# Substitutions in a minibinder against a Brassica oleracea expansin

The target was an expansin from Brassica oleracea.

Target sequence: MGGACGYGNLFNSGYGLDTAALSTTLFKDGYGCGQCFQIMCVQTQYCYYGNPSTVVTATNLCPPNWYQDSNNGGWCNPPRTHFDMAKPAFMKLANWKAGIIPVAYRRVPCKRSGGMRFQFQGNAYWLLIFVMNVGGAGDIKSMDVKGSRTNWICMIHNWGASYQAFSSLYGQSLSFRVTSYTTGQKFYAWNVAPSNWNAGMTYQSYTNFR

Starting binder sequence: EDFAREFRRALKRDPELREQMREQIRRYARYSGGRYPWWAQLFDRALDDDDDDDNDEAFRRFLRRFRR

Folding the sequences together gives this model.
């Protein structure tokens, strides 16, 4: 999977063109993945008329670049908070030639179509799940998996929006319990994967946060 | 239940499994500024060639932390 959140192709993941990479201070080791931000251009002649705003989903990391000064090219160096916006999203706010613009921003609820999606990888010993299309706050603090023949198993946060379990779960239908990072709200995807699930498949719940 | 023994054996004998898991460790390191995840210790304990009974029990005990 490409990118620091593990979403891969953003059209296939359903996040579209309104995305941004977060600087380290916002990315929080992947816990910022999936969060939605309203971003408004401020305080420059390059803002389009009316100081427009747009909503983006955090889908990647903008890493530090210590070969460049933090005030000249190293825009994502800590402690700066920075959004590296996808070109279509940036161009809703300002002319692309502006390069960098000052913004105001706030967290907002994420609008998603359909249920939470769970992409499966792994084998007989190791389950790896990439979680996508997360509603509500858009983020995840923790995830648990339950097989039809097991109790709830705490999954280990990998990197980005991926979670893993070291357990044999083949032949069992699987349920997930997802806890939001921002709100602490729990979401249950009961039996979202059938007993014949396989690595490489993606399964989607019928509902989502909110 | 021999899951811990079978998993440790698979890690020692299946290079594709090791590469899949090492890729996740590389991703973690890449996006954390070079830090390695604590769960990567699972590989160190699994790949130790020392005496199997003590290592199997230590691995089972360590693995239990991931299953709870």
């Amino acid at each position: 999977m490409g990118g620091a959140c593990g979403y891969g192709n953003l059209f296939n993941s359903g996040y579209g063109l309104d995305t941004a990479a977060l600087s380290t201070t916002l990315f929080k080791d992947g816990y910022g993945c999936g969060q939605c931000f309203q971003i408004m251009c401020v305080q420059t002649q390059y803002c389009y008329y009316g100081n427009p705003s747009t909503v983006v989903t955090a889908t990647n990391l903008c890493p530090p670049n210590w070969y460049q000064d933090s005030n000249n090219g190293g825009w994502c160096n800590p402690p700066r908070t920075h959004f590296d916006m996808a070109k279509p999203a940036f161009m809703k706010l300002a002319n692309w030639k502006a390069g960098i613009i000052p913004v105001a921003y706030r967290r907002v609820p994420c609008k998603r179509s359909g249920g939470m999606r769970f992409q499966f990888q792994g084998n007989a010993y190791w389950l790896l799940i990439f979680v996508m299309n997360v509603g509500g706050a858009g983020d995840i603090k923790s995830m648990d998996v339950k097989g039809s023949r097991t109790n709830w198993i705490c999954m280990i946060h990998n990197w980005g929006a991926s979670y893993q379990a070291f357990s044999s779960l083949y032949g069992q239908s699987l349920s997930f319990r997802v806890t939001s990072y921002t709100t602490g709200q729990k979401f249950y995807a009961w039996n979202v994967a059938p007993s014949n699930w396989n690595a490489g498949m993606t399964y989607q719940s019928y509902t989502n946060f909110r | 239940e021999d899951f811990a023994r079978e998993f440790r054996r698979a890690l020692k004998r299946d290079p594709e499994l090791r590469e899949q898991m090492r890729e996740q460790i590389r991703r973690y390191a890449r996006y954390s500024g070079g830090r390695y995840p604590w769960w990567a210790q699972l590989f160190d304990r699994a790949l130790d060639d020392d005496d199997d009974d003590d290592n199997d029990e230590a691995f089972r005990r360590f693995l239990r932390r991931f299953r709870r």

Nothing here rests on measurement; every structure and outcome is a prediction.

## Trial 1: F to L at position 3, A to E at 10, F to E at 66

The variant ranked far worse than the starting binder, which remained the working design. In the binder's first helix, F3 had lain against target Y125, F166, S167 and S168; in its fourth, F66 had covered target I156 and F166. Neither replacement kept a steady contact, although E10 still met target Y125. Removing aromatic rings from this largely nonpolar surface was probably costly.

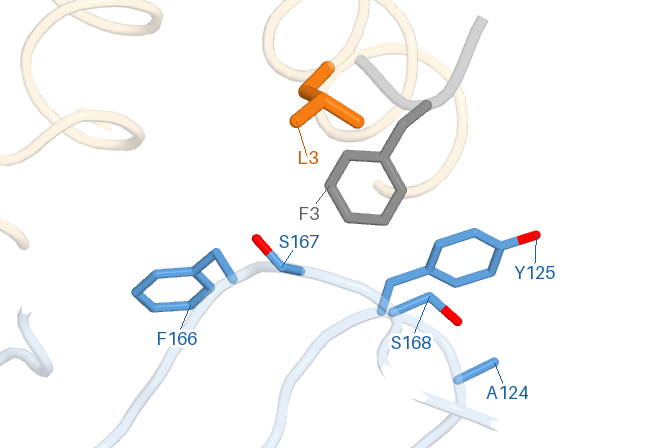
F to L at position 3 near target Y125, F166 and S167, with the old side chain gray, the new one orange and target residues blue. These views use one predicted model apiece and draw its polar contacts as dashes; only those that persist from model to model count as bonds in the text.

## Trial 2: Q to Y at position 24, W to Q at 39, R to I at 68

Predicted binding was greatly reduced. The binder's Q24, in the second helix, had touched target W126 and L128 and hydrogen-bonded to N158, while its W39, in the third, had rested on target I156 and Q164. Position 68 had made no lasting contact. The variant could not be placed reliably, so crowding at 24 and lost nonpolar surface at 39 were only possible explanations.

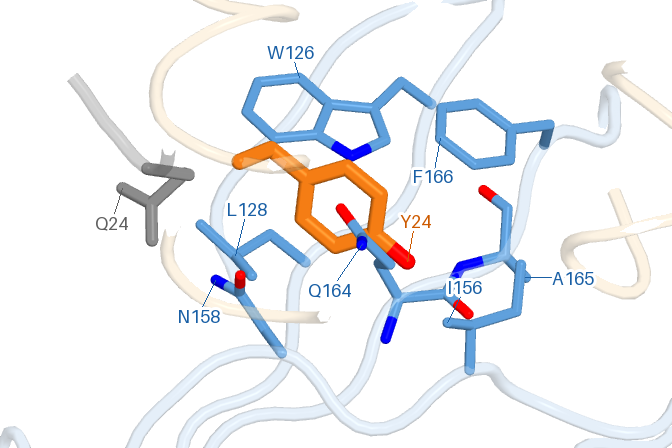
Q to Y at position 24, overlaid on the earlier pose near target W126, L128 and N158.

## Trial 3: Q to N at position 24, F to I at 43, R to E at 60

This combination ranked better and became the working design. The binder's shorter N24 gave up target L128, stayed against W126 and hydrogen-bonded to both N158 and W159. Binder I43, in the third helix, reached target F166, which F43 had not steadily done, while position 60 stayed off the interface. Either the added hydrogen bond or the new packing may have helped.

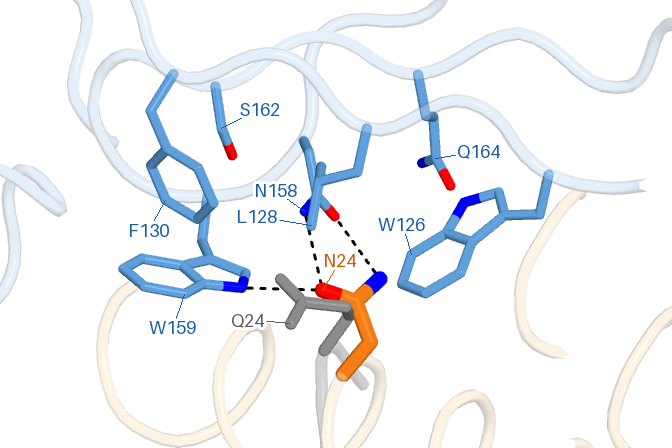
Q to N at position 24, with target W126, N158 and W159.

## Trial 4: F to Y at position 7, N to D at 24, R to Y at 27

The model judged this variant much less likely to bind and gave it no dependable placement. Binder F7 had contacted target Y125 and F166, and binder R27 had leaned on target W159. Aspartate at 24 added charge and removed the amide's hydrogen-bond donor, which may have suited target N158 and W159 poorly.

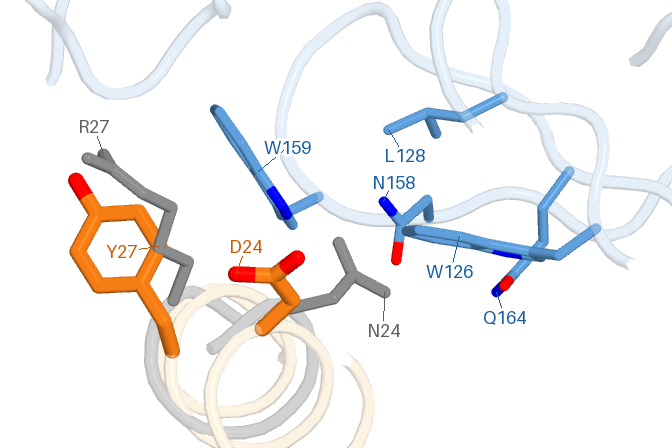
N to D at position 24 and R to Y at 27, overlaid on the earlier pose near target N158 and W159.

## Trial 5: F to Y at position 7, R to M at 27, F to L at 62

A weaker binder was expected from these substitutions. Binder Y7 still met target Y125 and F166, and binder M27 still met target W159, while L62 in the fourth helix lost a marginal contact with target I156. Binder N24 even gained a hydrogen bond to target Q164. The contacts did not clearly explain the decline.

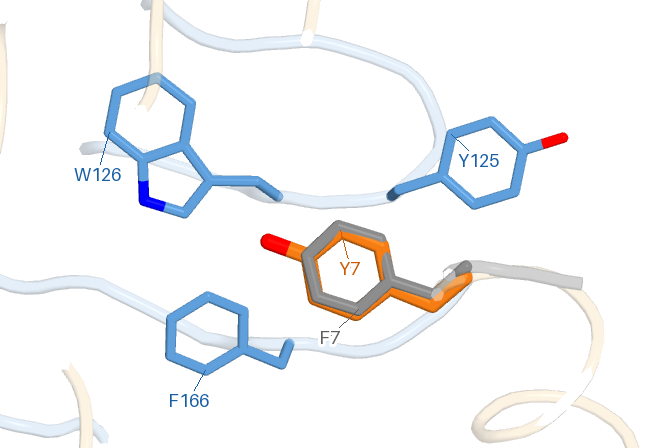
F to Y at position 7, beside target Y125, W126 and F166.

## Trial 6: A to S at position 10, L to V at 17, N to K at 24

Predicted binding was essentially unchanged, and the substitutions were not kept. Binder S10 added a hydrogen bond to target N123, and binder V17 settled against target N123 and W126. The binder's K24 lay along target L128 and N158 without the asparagine's hydrogen bonds. Gains and losses may have cancelled.

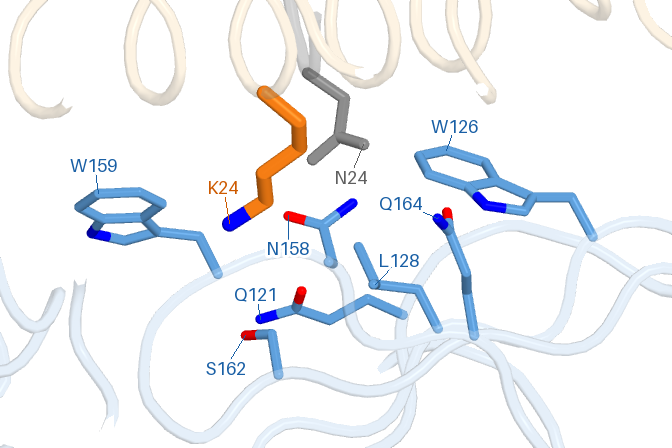
N to K at position 24, near target W126, L128 and N158.

## Trial 7: L to I at position 17, R to D at 27

Predicted binding improved, and both substitutions entered the working design. In the binder's second helix, L17 had only grazed target N123 and Y125, whereas the differently branched I17 rested against both. Binder D27 kept the contact with target W159 despite the reversed charge. Binder Q20 also gained contacts with target W126 and G122, including a hydrogen bond to the glycine's backbone. A closer fit along this loop plausibly contributed.

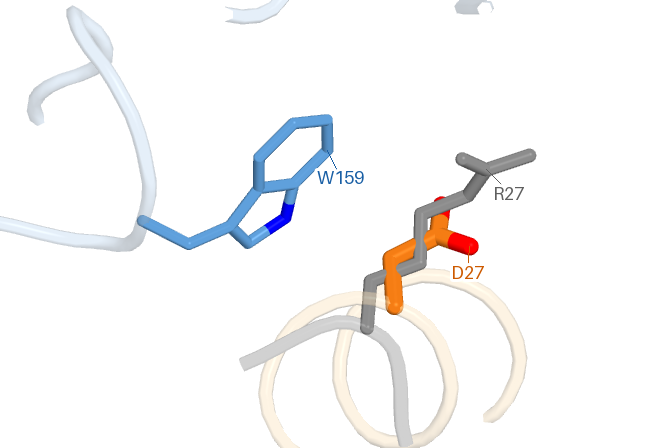
R to D at position 27, beside target W159.

## Trial 8: A to E at position 10, N to Y at 24, L to I at 42

The result ranked far below the working design. Binder Y24 spread across target M1, W126, L128, N158, W159 and S162, but exchanged the hydrogen bond to W159 for one to S162. Binder E10 and I42 retained their respective contacts with target Y125 and F166, while binder I17 lost Y125. The broader contact at 24 did not bring a better outcome, perhaps because the ring disturbed the surrounding fit.

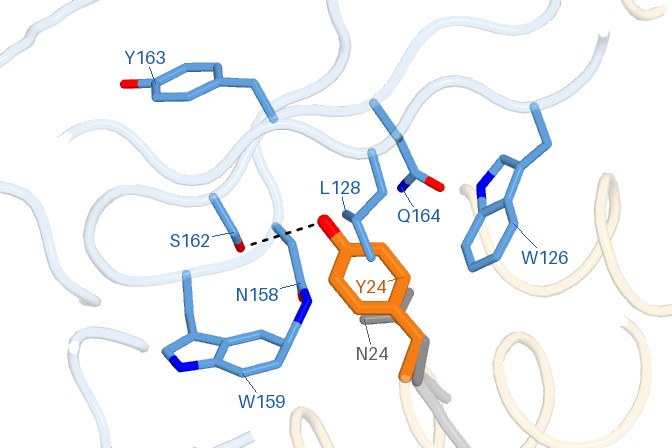
N to Y at position 24, among target W126, L128, N158, W159 and S162.

## Trial 9: F to Y at position 3, Q to R at 20, N to M at 24

By the model, binding became far less likely. Binder Y3 added hydrogen bonds to the backbone of target Y125 and S167. However, binder R20 abandoned the bonds to target G122 and N123 for one to Q121, and binder M24 touched target L128 and N158 without hydrogen bonding. Disrupting both of the second helix's amide positions may have outweighed the gains.

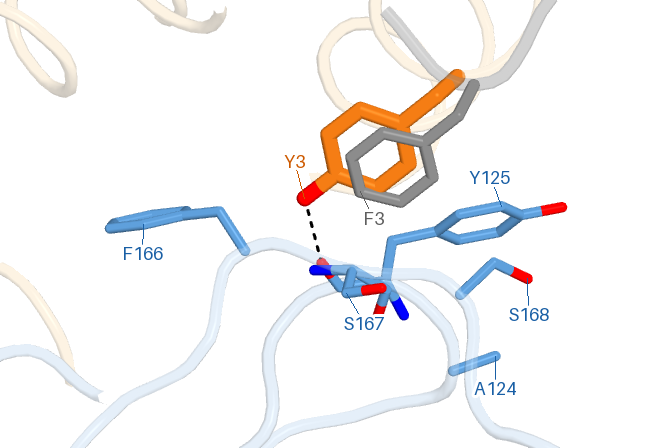
F to Y at position 3, near target Y125, F166 and S167.

## Trial 10: E to D at position 6, W to R at 38, F to Y at 62

This variant was expected to be a stronger binder and was adopted as the working design. Binder Y62 rested on target I156, where F62 had no steady contact, and binder W39, I43 and F59 gained contacts with target F166. Binder D6, like E6, merely brushed target Y125, and position 38 stayed clear. Fuller coverage of these nonpolar strand residues offered a plausible explanation, though no substitution was tested alone.

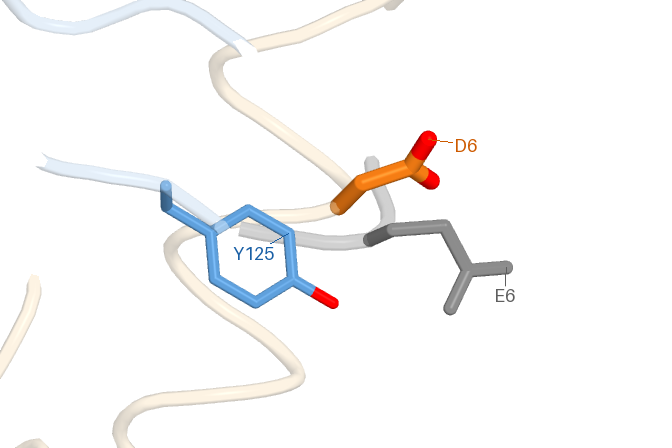
E to D at position 6, beside target Y125.

## Trial 11: Y to S at position 28, F to W at 59, L to F at 63

The substitutions reduced predicted binding. Binder Y28 had covered target N158 and W159, whereas the small S28 only hydrogen-bonded to N158. In the binder's fourth helix, W59 lost target F166, although F63 kept it. Binder N24 also lost its bond to target W159, and binder Y62 left target I156. New polar contacts apparently did not repay the lost packing.

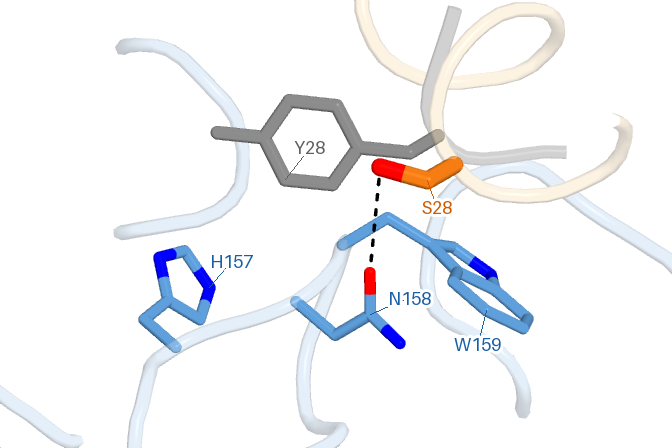
Y to S at position 28, near target H157, N158 and W159.

## Trial 12: F to M at position 3, Y to R at 31, W to F at 39

The design ranked much worse, and its position on the target was uncertain. All the replaced binder residues had been aromatic contacts: F3 with target Y125, F166 and S167, Y31 with G3, A4 and W159, and W39 with Q164 and F166. Flexible chains and a smaller ring may have covered these surfaces less well.

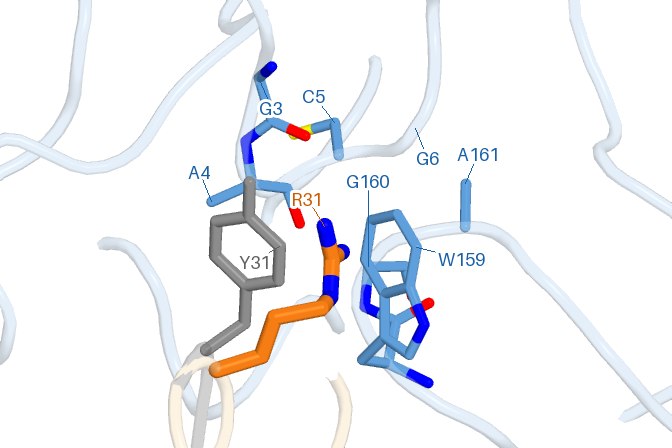
Y to R at position 31, overlaid on the earlier pose near target G3, A4 and W159.

## Trial 13: Q to L at position 20, Y to L at 28, F to L at 59

A far weaker binder was predicted. Binder L20 touched target W126 but could not reproduce the glutamine's hydrogen bonds to G122 and N123. Binder L28 kept target W159 but lost N158, and binder L59 lost target F166. The binder also shifted, and its N24 no longer bonded to target W159. Leucine seemingly lacked the polarity or breadth these sites favored.

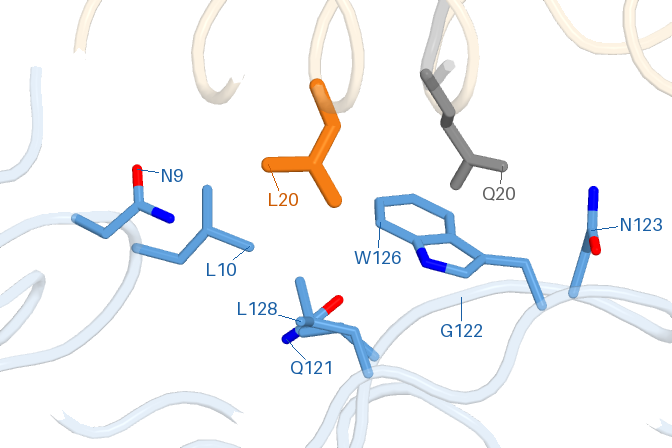
Q to L at position 20, near target G122, N123 and W126.

## Trial 14: N to Y at position 24, F to L at 66, R to L at 68

Predicted binding fell sharply. Binder Y24 touched more of the target but again lacked the hydrogen bond to W159. Binder L66 kept target I156 while losing the packing and backbone hydrogen bond that F66 had made with C154. In the binder's tail, R67 lost its bond to the backbone of target F166, and L68 made no steady contact. A loosened C-terminal end may have compounded the change at 24.

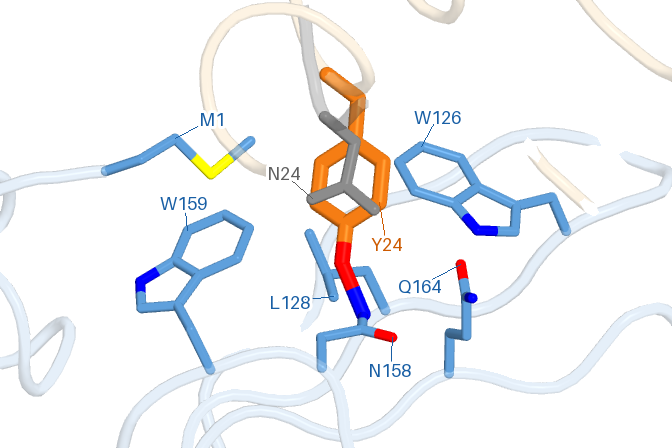
N to Y at position 24, beside target W126, L128, N158 and W159.

## Trial 15: Q to N at position 20, Y to F at 31, R to E at 68

The variant ranked about level with the working design, which was retained. Binder F31 preserved the contacts with target G3, A4 and W159, suggesting that the ring mattered more than its hydroxyl. Binder N20 still bonded to target N123 and touched W126, but lost G122. Binder E68 added a backbone hydrogen bond with target W152.

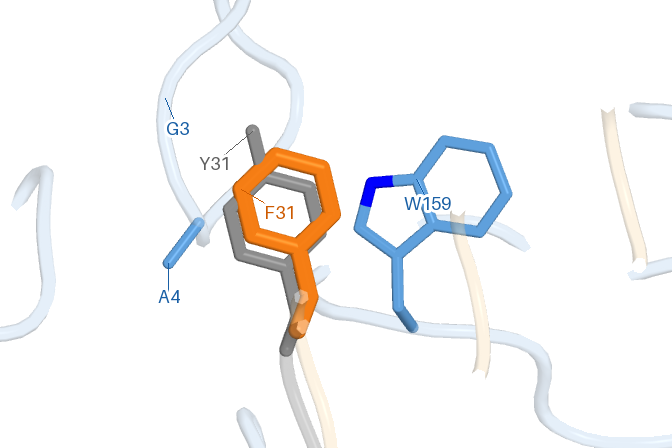
Y to F at position 31, against target G3, A4 and W159.

## The final design

The best design was the one from trial 10, which ranked far better than the start and had a confidently predicted interface. It carried E to D at position 6, L to I at 17, Q to N at 24, R to D at 27, W to R at 38, F to I at 43, R to E at 60 and F to Y at 62.

Final binder sequence: EDFARDFRRALKRDPEIREQMRENIRDYARYSGGRYPRWAQLIDRALDDDDDDDNDEAFERYLRRFRR

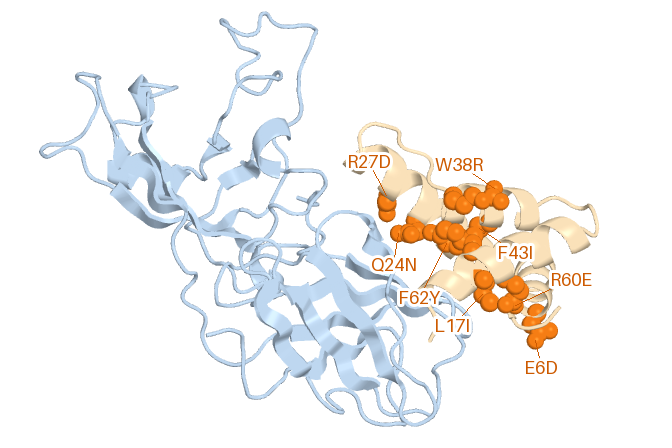
The final complex, with the target pale blue, the binder pale orange and side chains that differ from the start as orange spheres.

## What the predictions favor

Because substitutions always came in groups, preferences at single positions remain inferences. The predictions favored broad nonpolar coverage of target Y125, F166 and I156. The binder supplied aromatic rings at F3, F7, W39, F59, Y62 and F66, supported by aliphatic A10, I17, I43 and L63. Around target W159, they favored rings at binder positions 28 and 31, with either Y or F acceptable at 31.

Polar contacts complemented this packing. An amide at binder position 20 suited the target loop at G122 and N123, and binder N24 bonded to target N158 and W159, although K was tolerated there in one combination. At the edges, binder R35 formed a salt bridge with target D29, and binder F66 and R67 bonded to the target's backbone.

The predictions argued against Y, D or M at binder position 24, L or R at 20, and giving up the rings at 3, 28, 31 or 66. Variants with Y at 7, E at 10 or replacements for W39 or F59 also ranked worse. Extra contacts were no guarantee of better predicted binding when established ones were lost.